# Nanobody mutations against a DUF5615 domain-containing protein

The nanobody covered a surface near the C-terminus of its target, a DUF5615 domain-containing protein from Micromonosporaceae. There a helix ran into a proline-containing loop, followed by a short strand and the tail of the chain.

Target sequence: MTGLLLGEMYPPSLAQQLRDAGHDAVAVLDIEVGLASKTDEDVLAWAARNNRCVVTENVADFLRLAHQGAGHAGLILVTRRRFPRTRSGLHRLGKALTDFLSTETPPGRDQILWLPDS

Starting nanobody: QVQLVESGGALVQPGGSLRLSCAASGRTLSIYSMRWYRQAPGKEREWVAYINFRGGKILYEDSVKGRFTISRDDARNTVYLQMNSLKPEDTAVYYCAAGAWEGNIWYWYWGQGTQVTVSS

Here is the predicted structure of the unmutated complex.
């Protein structure tokens, strides 16, 4: 089952929320993951090696890397307008991720999902 | 490219019923998972109902469960939302959305919405 890697902008508690909902999720900021000081290129490469789909609001940077790189294990692109990094916005993001993952196949190799901009 | 047009929104009394339609053109809906969303004034758009492309998996948001029914008629290229026991808090613009993997990108297609108003 494809796991998630939440980008540096997201707190480890969001990864915990997803795990509590039954999804395999870790965050760049999780101490045991060890990615907090790494570049976006390093993060995407690590995610590809570990078969994890990256969740990020750094849309332009990750799209550029995906276009230039050897491949990735999936990207979920999030807009700050729909999912601000407030308490309520992060809760909405966690619910939107859970709703998609429980209904649809998550992004796999070289696949990209824009989370709904409702 | 698929175009979606919602219809059937109206003013209705509490306890009443409405059926919304989401008619598709340009492509058949047979490969798409279909969803209804709604957006009340001053609120964020929220998911309401889901039906997968085969029709065998159906899910509802908790506040509409037992009152709303999503269905699809692929022969008419249309998705429906039957809304019963309507409440004032159901007042919103209702949107249908279609989604599927098309190659490596998940595409979303949205209608422009239909207004439902529940008022005594």
């Amino acid at each position: 089952m494809t796991g998630l890697l939440l980008g540096e902008m997201y707190p480890p508690s969001l990864a915990q929320q997803l795990r509590d909902a039954g999804h395999d999720a870790v965050a760049v900021l999780d101490i045991e993951v060890g990615l907090a000081s790494k570049t976006d290129e390093d993060v995407l490469a690590w995610a590809a090696r570990n078969n994890r789909c990256v969740v990020t609001e750094n849309v332009a940077d990750f799209l550029r890397l995906a276009h230039q790189g050897a491949g990735h294990a999936g990207l979920i692109l999030v807009t700050r307008r729909r999912f601000p990094r407030t308490r309520s916005g992060l809760h909405r993001l966690g619910k939107a991720l859970t709703d998609f993952l429980s209904t649809e196949t998550p992004p796999g190799r070289d696949q990209i999902l824009w989370l709904p901009d409702s | 490219q698929v175009q979606l047009v919602e219809s059937g929104g109206a003013l209705v009394q509490p306890g009443g019923s409405l059926r919304l339609s989401c008619a598709a053109s340009g492509r058949t809906l047979s490969i798409y998972s279909m969803r209804w969303y709604r957006q009340a004034p001053g609120k964020e758009r929220e998911w309401v109902a889901y039906i997968n492309f085969r029709g065998g998996k159906i899910l509802y948001e908790d506040s509409v469960k037992g009152r709303f029914t999503i269905s699809r008629d692929d022969a008419r290229n249309t998705v429906y939302l039957q809304m019963n026991s309507l409440k004032p808090e159901d007042t919103a613009v209702y949107y249908c959305a279609a989604g599927a993997w098309e190659g490596n990108i998940w595409y979303w297609y949205w209608g422009q919405g239909t207004q439902v108003t529940v008022s005594s």

All structures and outcomes described here came from computation, and no affinity was measured.

In the starting model, the binder's CDR1 and CDR2 loops met target residues Ser102, Thr103 and Glu104 around the end of the helix, while CDR3 lay along the strand at Ile112. Each round made one mutation in the parent, meaning the best design up to that point, and was judged against it.

## Round 1: W101Q

W101Q, in CDR3, ranked far lower than the starting design. The binder's Trp101 had rested against target Pro107, Gln111 and Ile112 and hydrogen-bonded to the backbone of Thr105. With glutamine, the nanobody could not be placed reliably on the target. Glutamine can still donate a hydrogen bond, so the loss of the broad ring was the likelier problem.

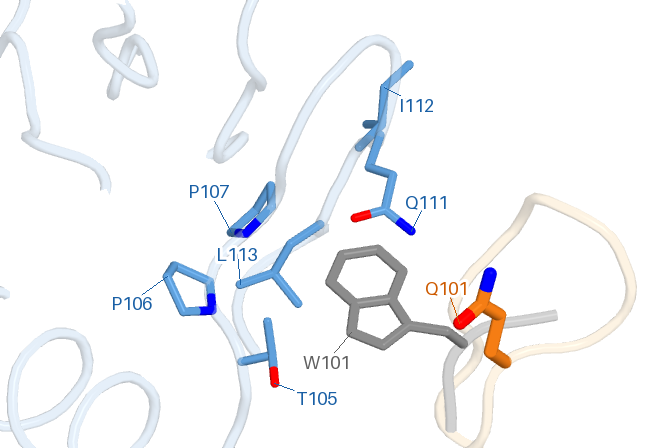
W101Q overlaid on the parent's pose near Thr105, Pro107, Gln111 and Ile112, with the old side chain in gray, the new one in orange and target residues in blue. Here and below, any dashes link polar atoms that lie close in one sampled model; the text follows the consensus of the predictions, so the two can differ.

## Round 2: W101V

The calculation strongly disfavored W101V, at the same position. No dependable binding arrangement emerged. Valine is hydrophobic but short, and it probably could not span the target's loop and strand as tryptophan had. Its side chain also has no donor to offer the Thr105 backbone.

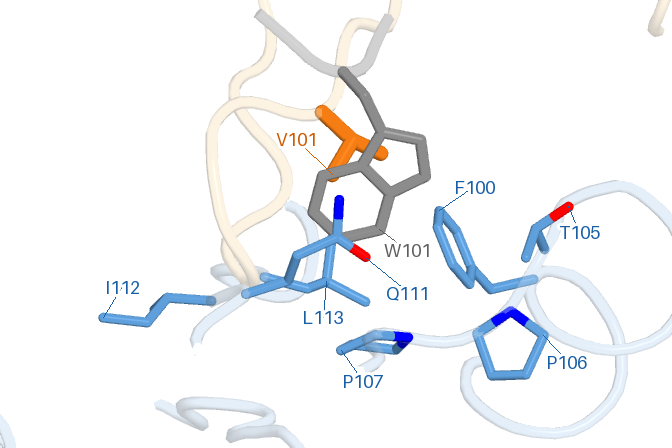
W101V superimposed on the parent's pose, with target Thr105, Pro107, Gln111 and Ile112.

## Round 3: Y50L

Y50L, in CDR2, was predicted to bind more tightly and became the parent. The binder's Tyr50 had lain against target Thr103 and Glu104, hydrogen-bonding to the backbone of the former and to the latter. Leucine kept only the packing against Thr103.

Elsewhere, binder Leu59 came against Thr103, and binder Gly103 gained a backbone hydrogen bond to target Gln111. The binder's Arg35 stopped packing against Glu104, and its Lys57 lost a hydrogen bond to the target's Ser102 backbone. A smaller, nonpolar residue may have let the nanobody settle better around the threonine, outweighing the lost polar contacts.

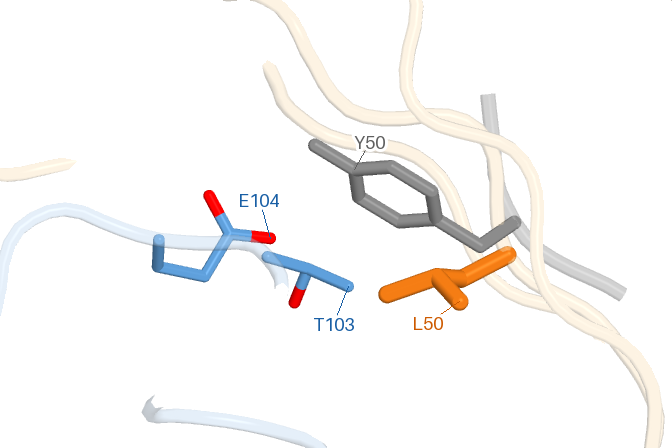
Y50L beside target Thr103 and Glu104.

## Round 4: I105M

The CDR3 mutation I105M left the ranking essentially unchanged and was not kept. Binder Ile105 had only grazed target Ile112, whereas methionine packed against it. The longer, more flexible chain thus added contact without any clear computed benefit.

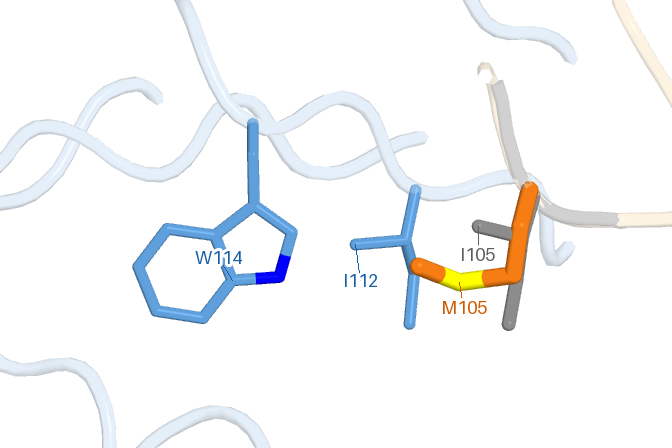
I105M with target Ile112 and Trp114.

## Round 5: R35H

In CDR1, R35H was computed to be highly unfavorable. The parent's Arg35 formed a salt bridge with target Glu104, and the histidine variant gave no trustworthy model of the complex. Histidine is shorter and mostly uncharged at neutral pH, so it plausibly lacked both the reach and the charge that arginine brought to this acidic patch.

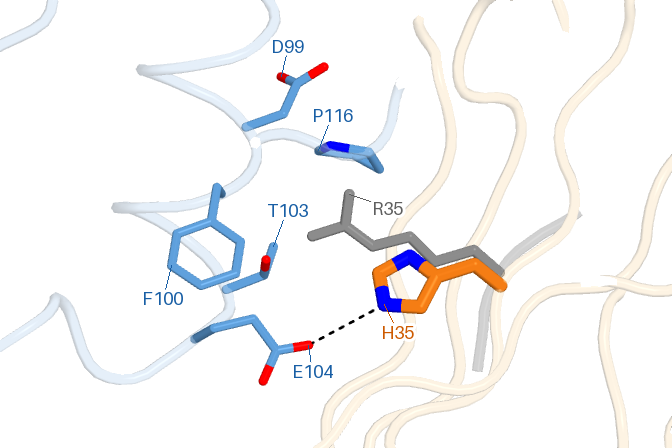
R35H near target Asp99, Phe100, Thr103, Glu104 and Pro116.

## Round 6: W101Y

W101Y ranked lower than the parent. Tyrosine preserved the packing against target Pro107 and Gln111, but lost tryptophan's contact with Ile112 and its hydrogen bond to the Thr105 backbone. Binder Ile105 now leaned on Ile112, while binder Gly103 lost its bond to Gln111.

Unlike glutamine and valine in the earlier parent, tyrosine still gave a defined complex. This suggested that an aromatic ring did part of the job, and that the larger indole with its NH donor fitted best.

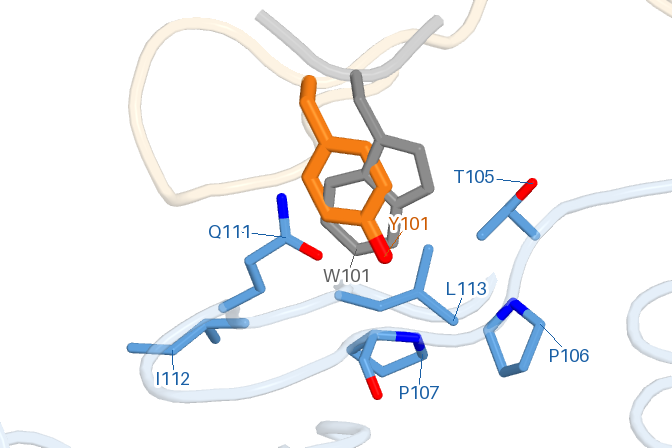
W101Y among target Thr105, Pro107, Gln111 and Ile112.

## Round 7: G56D

The calculation favored G56D, in CDR2, and it was carried forward with Y50L. Neither glycine nor aspartate made a lasting contact with the target. Nearby, binder Leu59 gained packing against target Asp99, while binder Trp108 lost its contact with Phe100.

The contacts did not clearly explain the gain. Aspartate restricts the backbone more than glycine does, so an effect on the shape of CDR2 was one possibility.

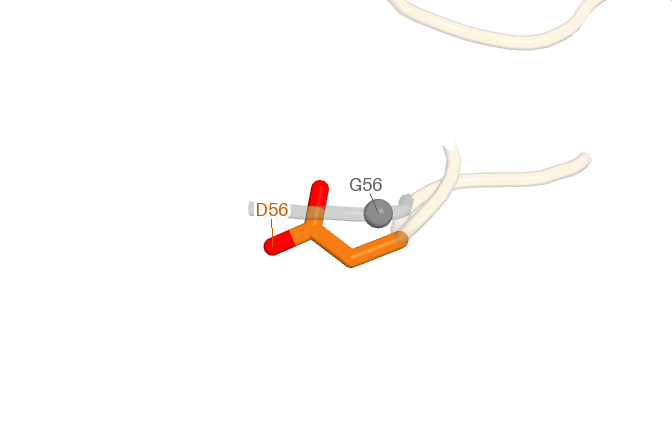
G56D, with no target residue near enough to be drawn.

## Round 8: W108I

W108I, in CDR3, was predicted to bind much more tightly and joined Y50L and G56D in the parent. The binder's Trp108 had hydrogen-bonded to the backbone of target Trp114 and rested on Pro116. Isoleucine had no persistent target contact at all.

The gains appeared at other positions. Binder Arg35 now packed against Pro116, and both it and framework Tyr37 hydrogen-bonded to the backbone of target Asp117. Framework Arg45 lost its contact with target Ser118. The bulky tryptophan may have kept the target's tail from lying against the body of the nanobody, in which case its own contacts were worth less than those it blocked.

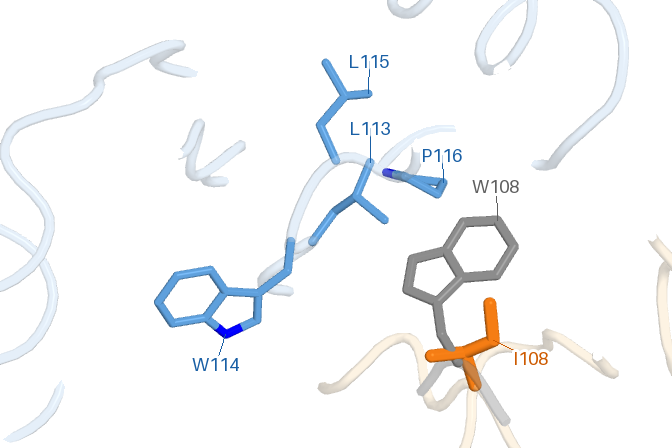
W108I alongside target Leu113, Trp114, Leu115 and Pro116.

## Round 9: L50Y

L50Y, which restored the starting residue, ranked far below the parent. Binder Leu50 had packed against target Thr103, and with tyrosine back the placement of the nanobody became uncertain. Tyrosine had been compatible with a defined complex in the starting design, so the interface as rearranged since then may have had less room for its ring.

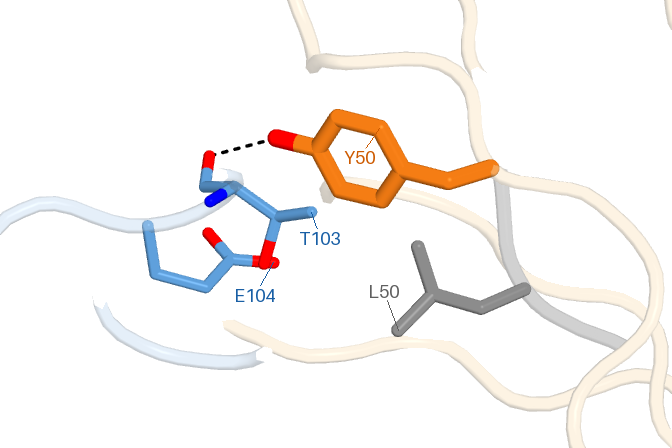
L50Y next to target Thr103 and Glu104.

## Round 10: L59S

Much weaker binding was predicted for L59S, in CDR2. The binder's Leu59 had covered Asp99 and Thr103 on the target helix, whereas serine only brushed Lys95 and Asp99. Binder Arg35 also lost its contacts with target Pro116 and the Asp117 backbone. Leucine's nonpolar bulk seemed to support the fit against the helix and, indirectly, the hold on the tail.

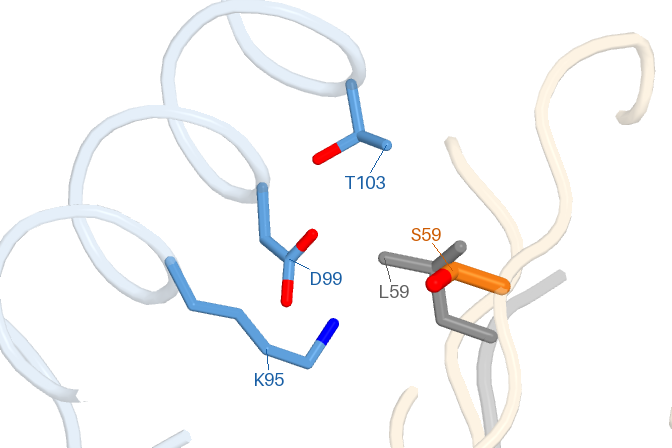
L59S facing target Lys95, Asp99 and Thr103.

## Round 11: K57N

K57N, also in CDR2, was strongly disfavored by the calculation. Binder Lys57 had lain against target Thr103, and the variant yielded no reliable complex. Lysine has a long hydrocarbon stem that can serve as a packing surface, which the short, polar asparagine may have been unable to replace. The mutation also removed a positive charge.

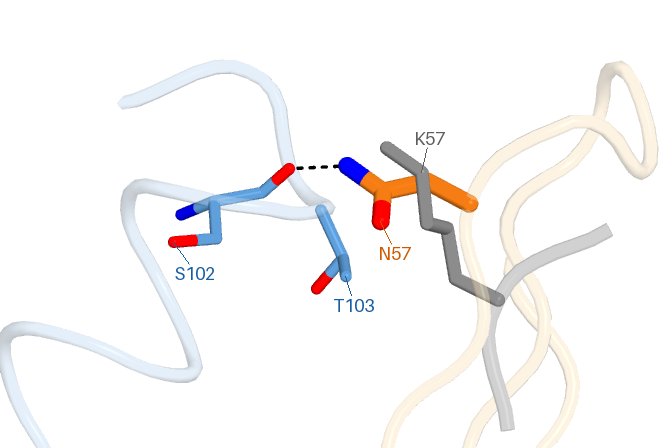
K57N with target Ser102 and Thr103.

## Round 12: L50Q

The L50Q variant ranked far lower than the parent. Glutamine kept leucine's packing against target Thr103 and added a hydrogen bond to it, while the salt bridge between framework Glu44 and target Arg81 disappeared.

Both tyrosine and glutamine could hydrogen-bond here, yet both ranked below leucine. One reading was that burying a polar group at this spot cost more in lost hydration than the bond repaid.

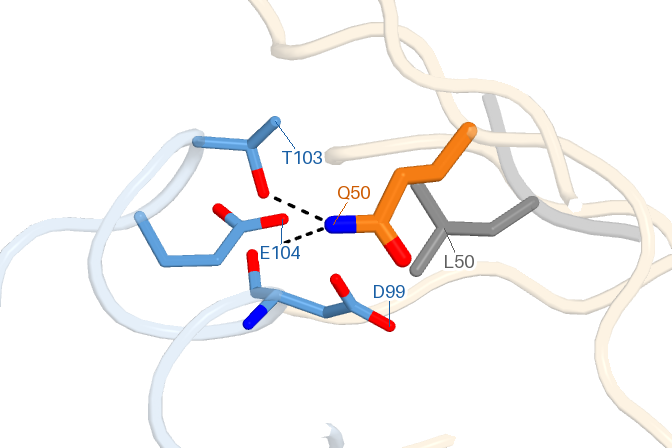
L50Q near target Asp99, Thr103 and Glu104.

## Round 13: G103Y

G103Y, in CDR3, was computed to be very unfavorable. The binder's Gly103 had used its backbone to hydrogen-bond with target Gln111, and the tyrosine variant had no well-defined position on the target. The contacts gave no direct explanation. Glycine permits backbone angles that other residues resist, and the loop may have depended on that freedom.

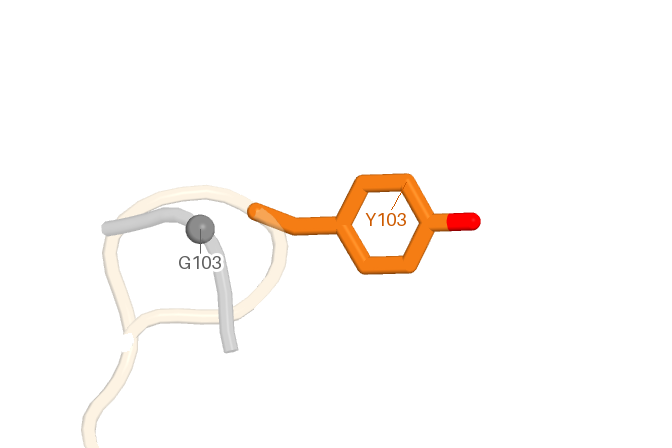
G103Y, with no target residue within drawing range.

## Round 14: W106L

The prediction for W106L, in CDR3, was far weaker binding. Binder Trp106 had nestled against target Phe100, Glu104 and Leu113, while its backbone paired with that of Ile112. No convincing complex was obtained with leucine. In principle leucine could make the same backbone bond, which pointed to the large ring, bridging helix and strand, as the missing feature.

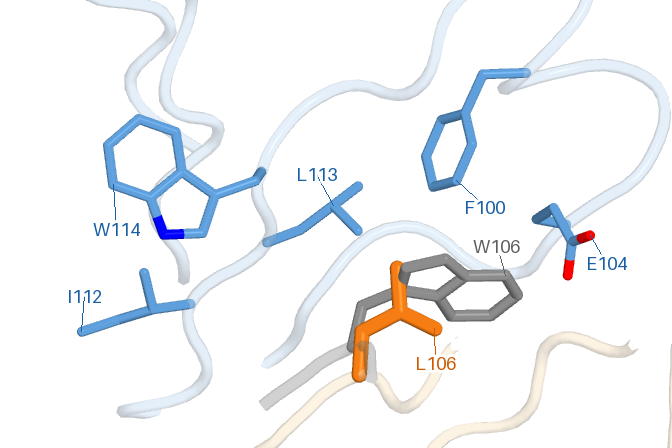
W106L among target Phe100, Glu104, Ile112 and Leu113.

## Round 15: R35L

The calculation heavily disfavored R35L. In this parent, binder Arg35 lay against target Pro116 and hydrogen-bonded to the Asp117 backbone. Leucine, whose side chain cannot form such a bond, left the binding mode unresolved. Together with R35H, this suggested a need for a long, positively charged donor, even though arginine's partners had changed between the rounds.

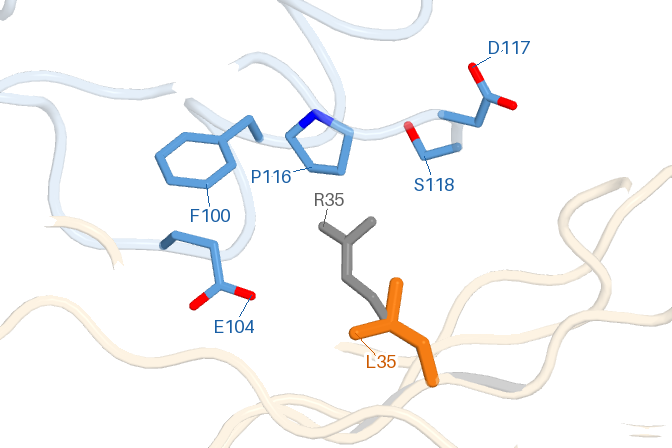
R35L overlaid on the parent's pose, with target Glu104, Pro116, Asp117 and Ser118.

## Round 16: S33A

S33A, in CDR1, ranked far lower. The binder's Ser33 had hydrogen-bonded to target Glu104, and the alanine variant could not be positioned with any certainty. Alanine differs from serine only in lacking the hydroxyl, so that group was probably an important partner for the glutamate's carboxylate.

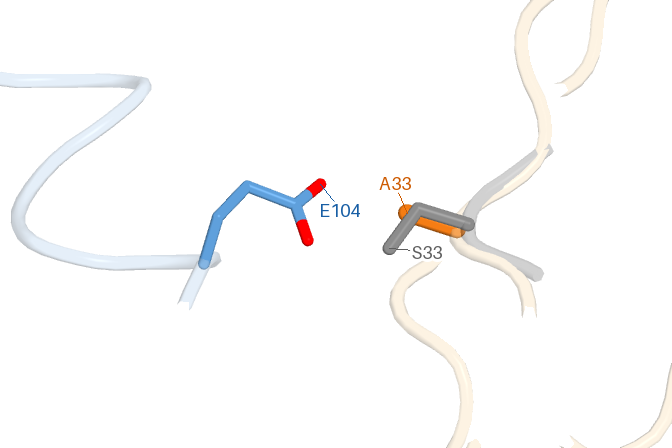
S33A superimposed on the parent's pose beside target Glu104.

## Round 17: K57L

K57L was predicted to bind much more weakly. The parent's Lys57 packed against target Thr103, but leucine gave no credible bound arrangement despite being well suited to packing. Since asparagine had also fared badly, lysine's length, its charge near the target's acidic residues, or both may have mattered.

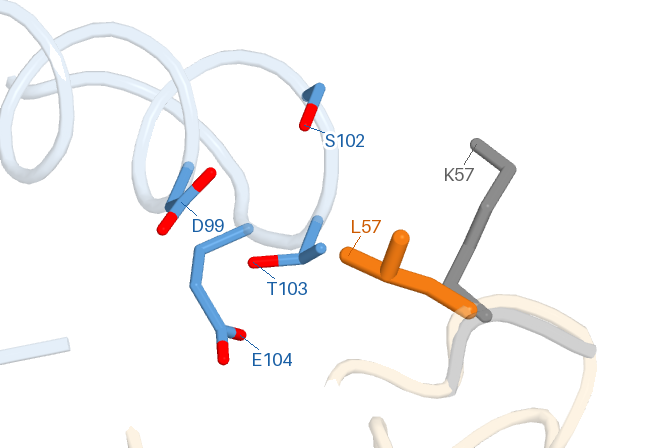
K57L placed on the parent's pose, with target Asp99, Ser102, Thr103 and Glu104.

## The design with Y50L, G56D and W108I

The highest-ranked design was the parent established in round 8, carrying Y50L, G56D and W108I. It ranked far above the starting nanobody, and its interface was predicted with confidence.

Final nanobody: QVQLVESGGALVQPGGSLRLSCAASGRTLSIYSMRWYRQAPGKEREWVALINFRGDKILYEDSVKGRFTISRDDARNTVYLQMNSLKPEDTAVYYCAAGAWEGNIWYIYWGQGTQVTVSS

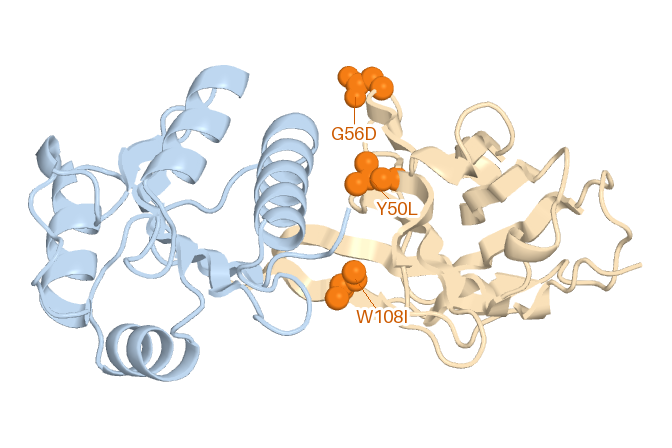
The whole final complex, with the target in pale blue, the binder in pale orange and the side chains changed by Y50L, G56D and W108I as orange spheres.

## What the predictions favored for this target

Along the target's loop and strand, the predictions favored tryptophans at binder positions 101 and 106 and glycine at 103, in a CDR3 whose Asn104 and Trp106 backbones paired with target Ile112. Around the end of the helix, they favored nonpolar leucines at binder positions 50 and 59, the long, charged Lys57 against target Thr103, and the Ser33 hydroxyl for target Glu104.

At the target's tail, the preferred arrangement had binder Arg35 and Tyr37 bonding to the Asp117 backbone, with isoleucine in place of the bulkier tryptophan at binder position 108. Aspartate was preferred to glycine at binder position 56 without a steady contact, and position 105 accepted isoleucine or methionine about equally.

The calculations argued against shrinking the binder's Trp101 or Trp106, putting tyrosine or glutamine at 50 or serine at 59, adding a large side chain at 103, removing the Ser33 hydroxyl, and trading Arg35 or Lys57 for shorter, neutral residues.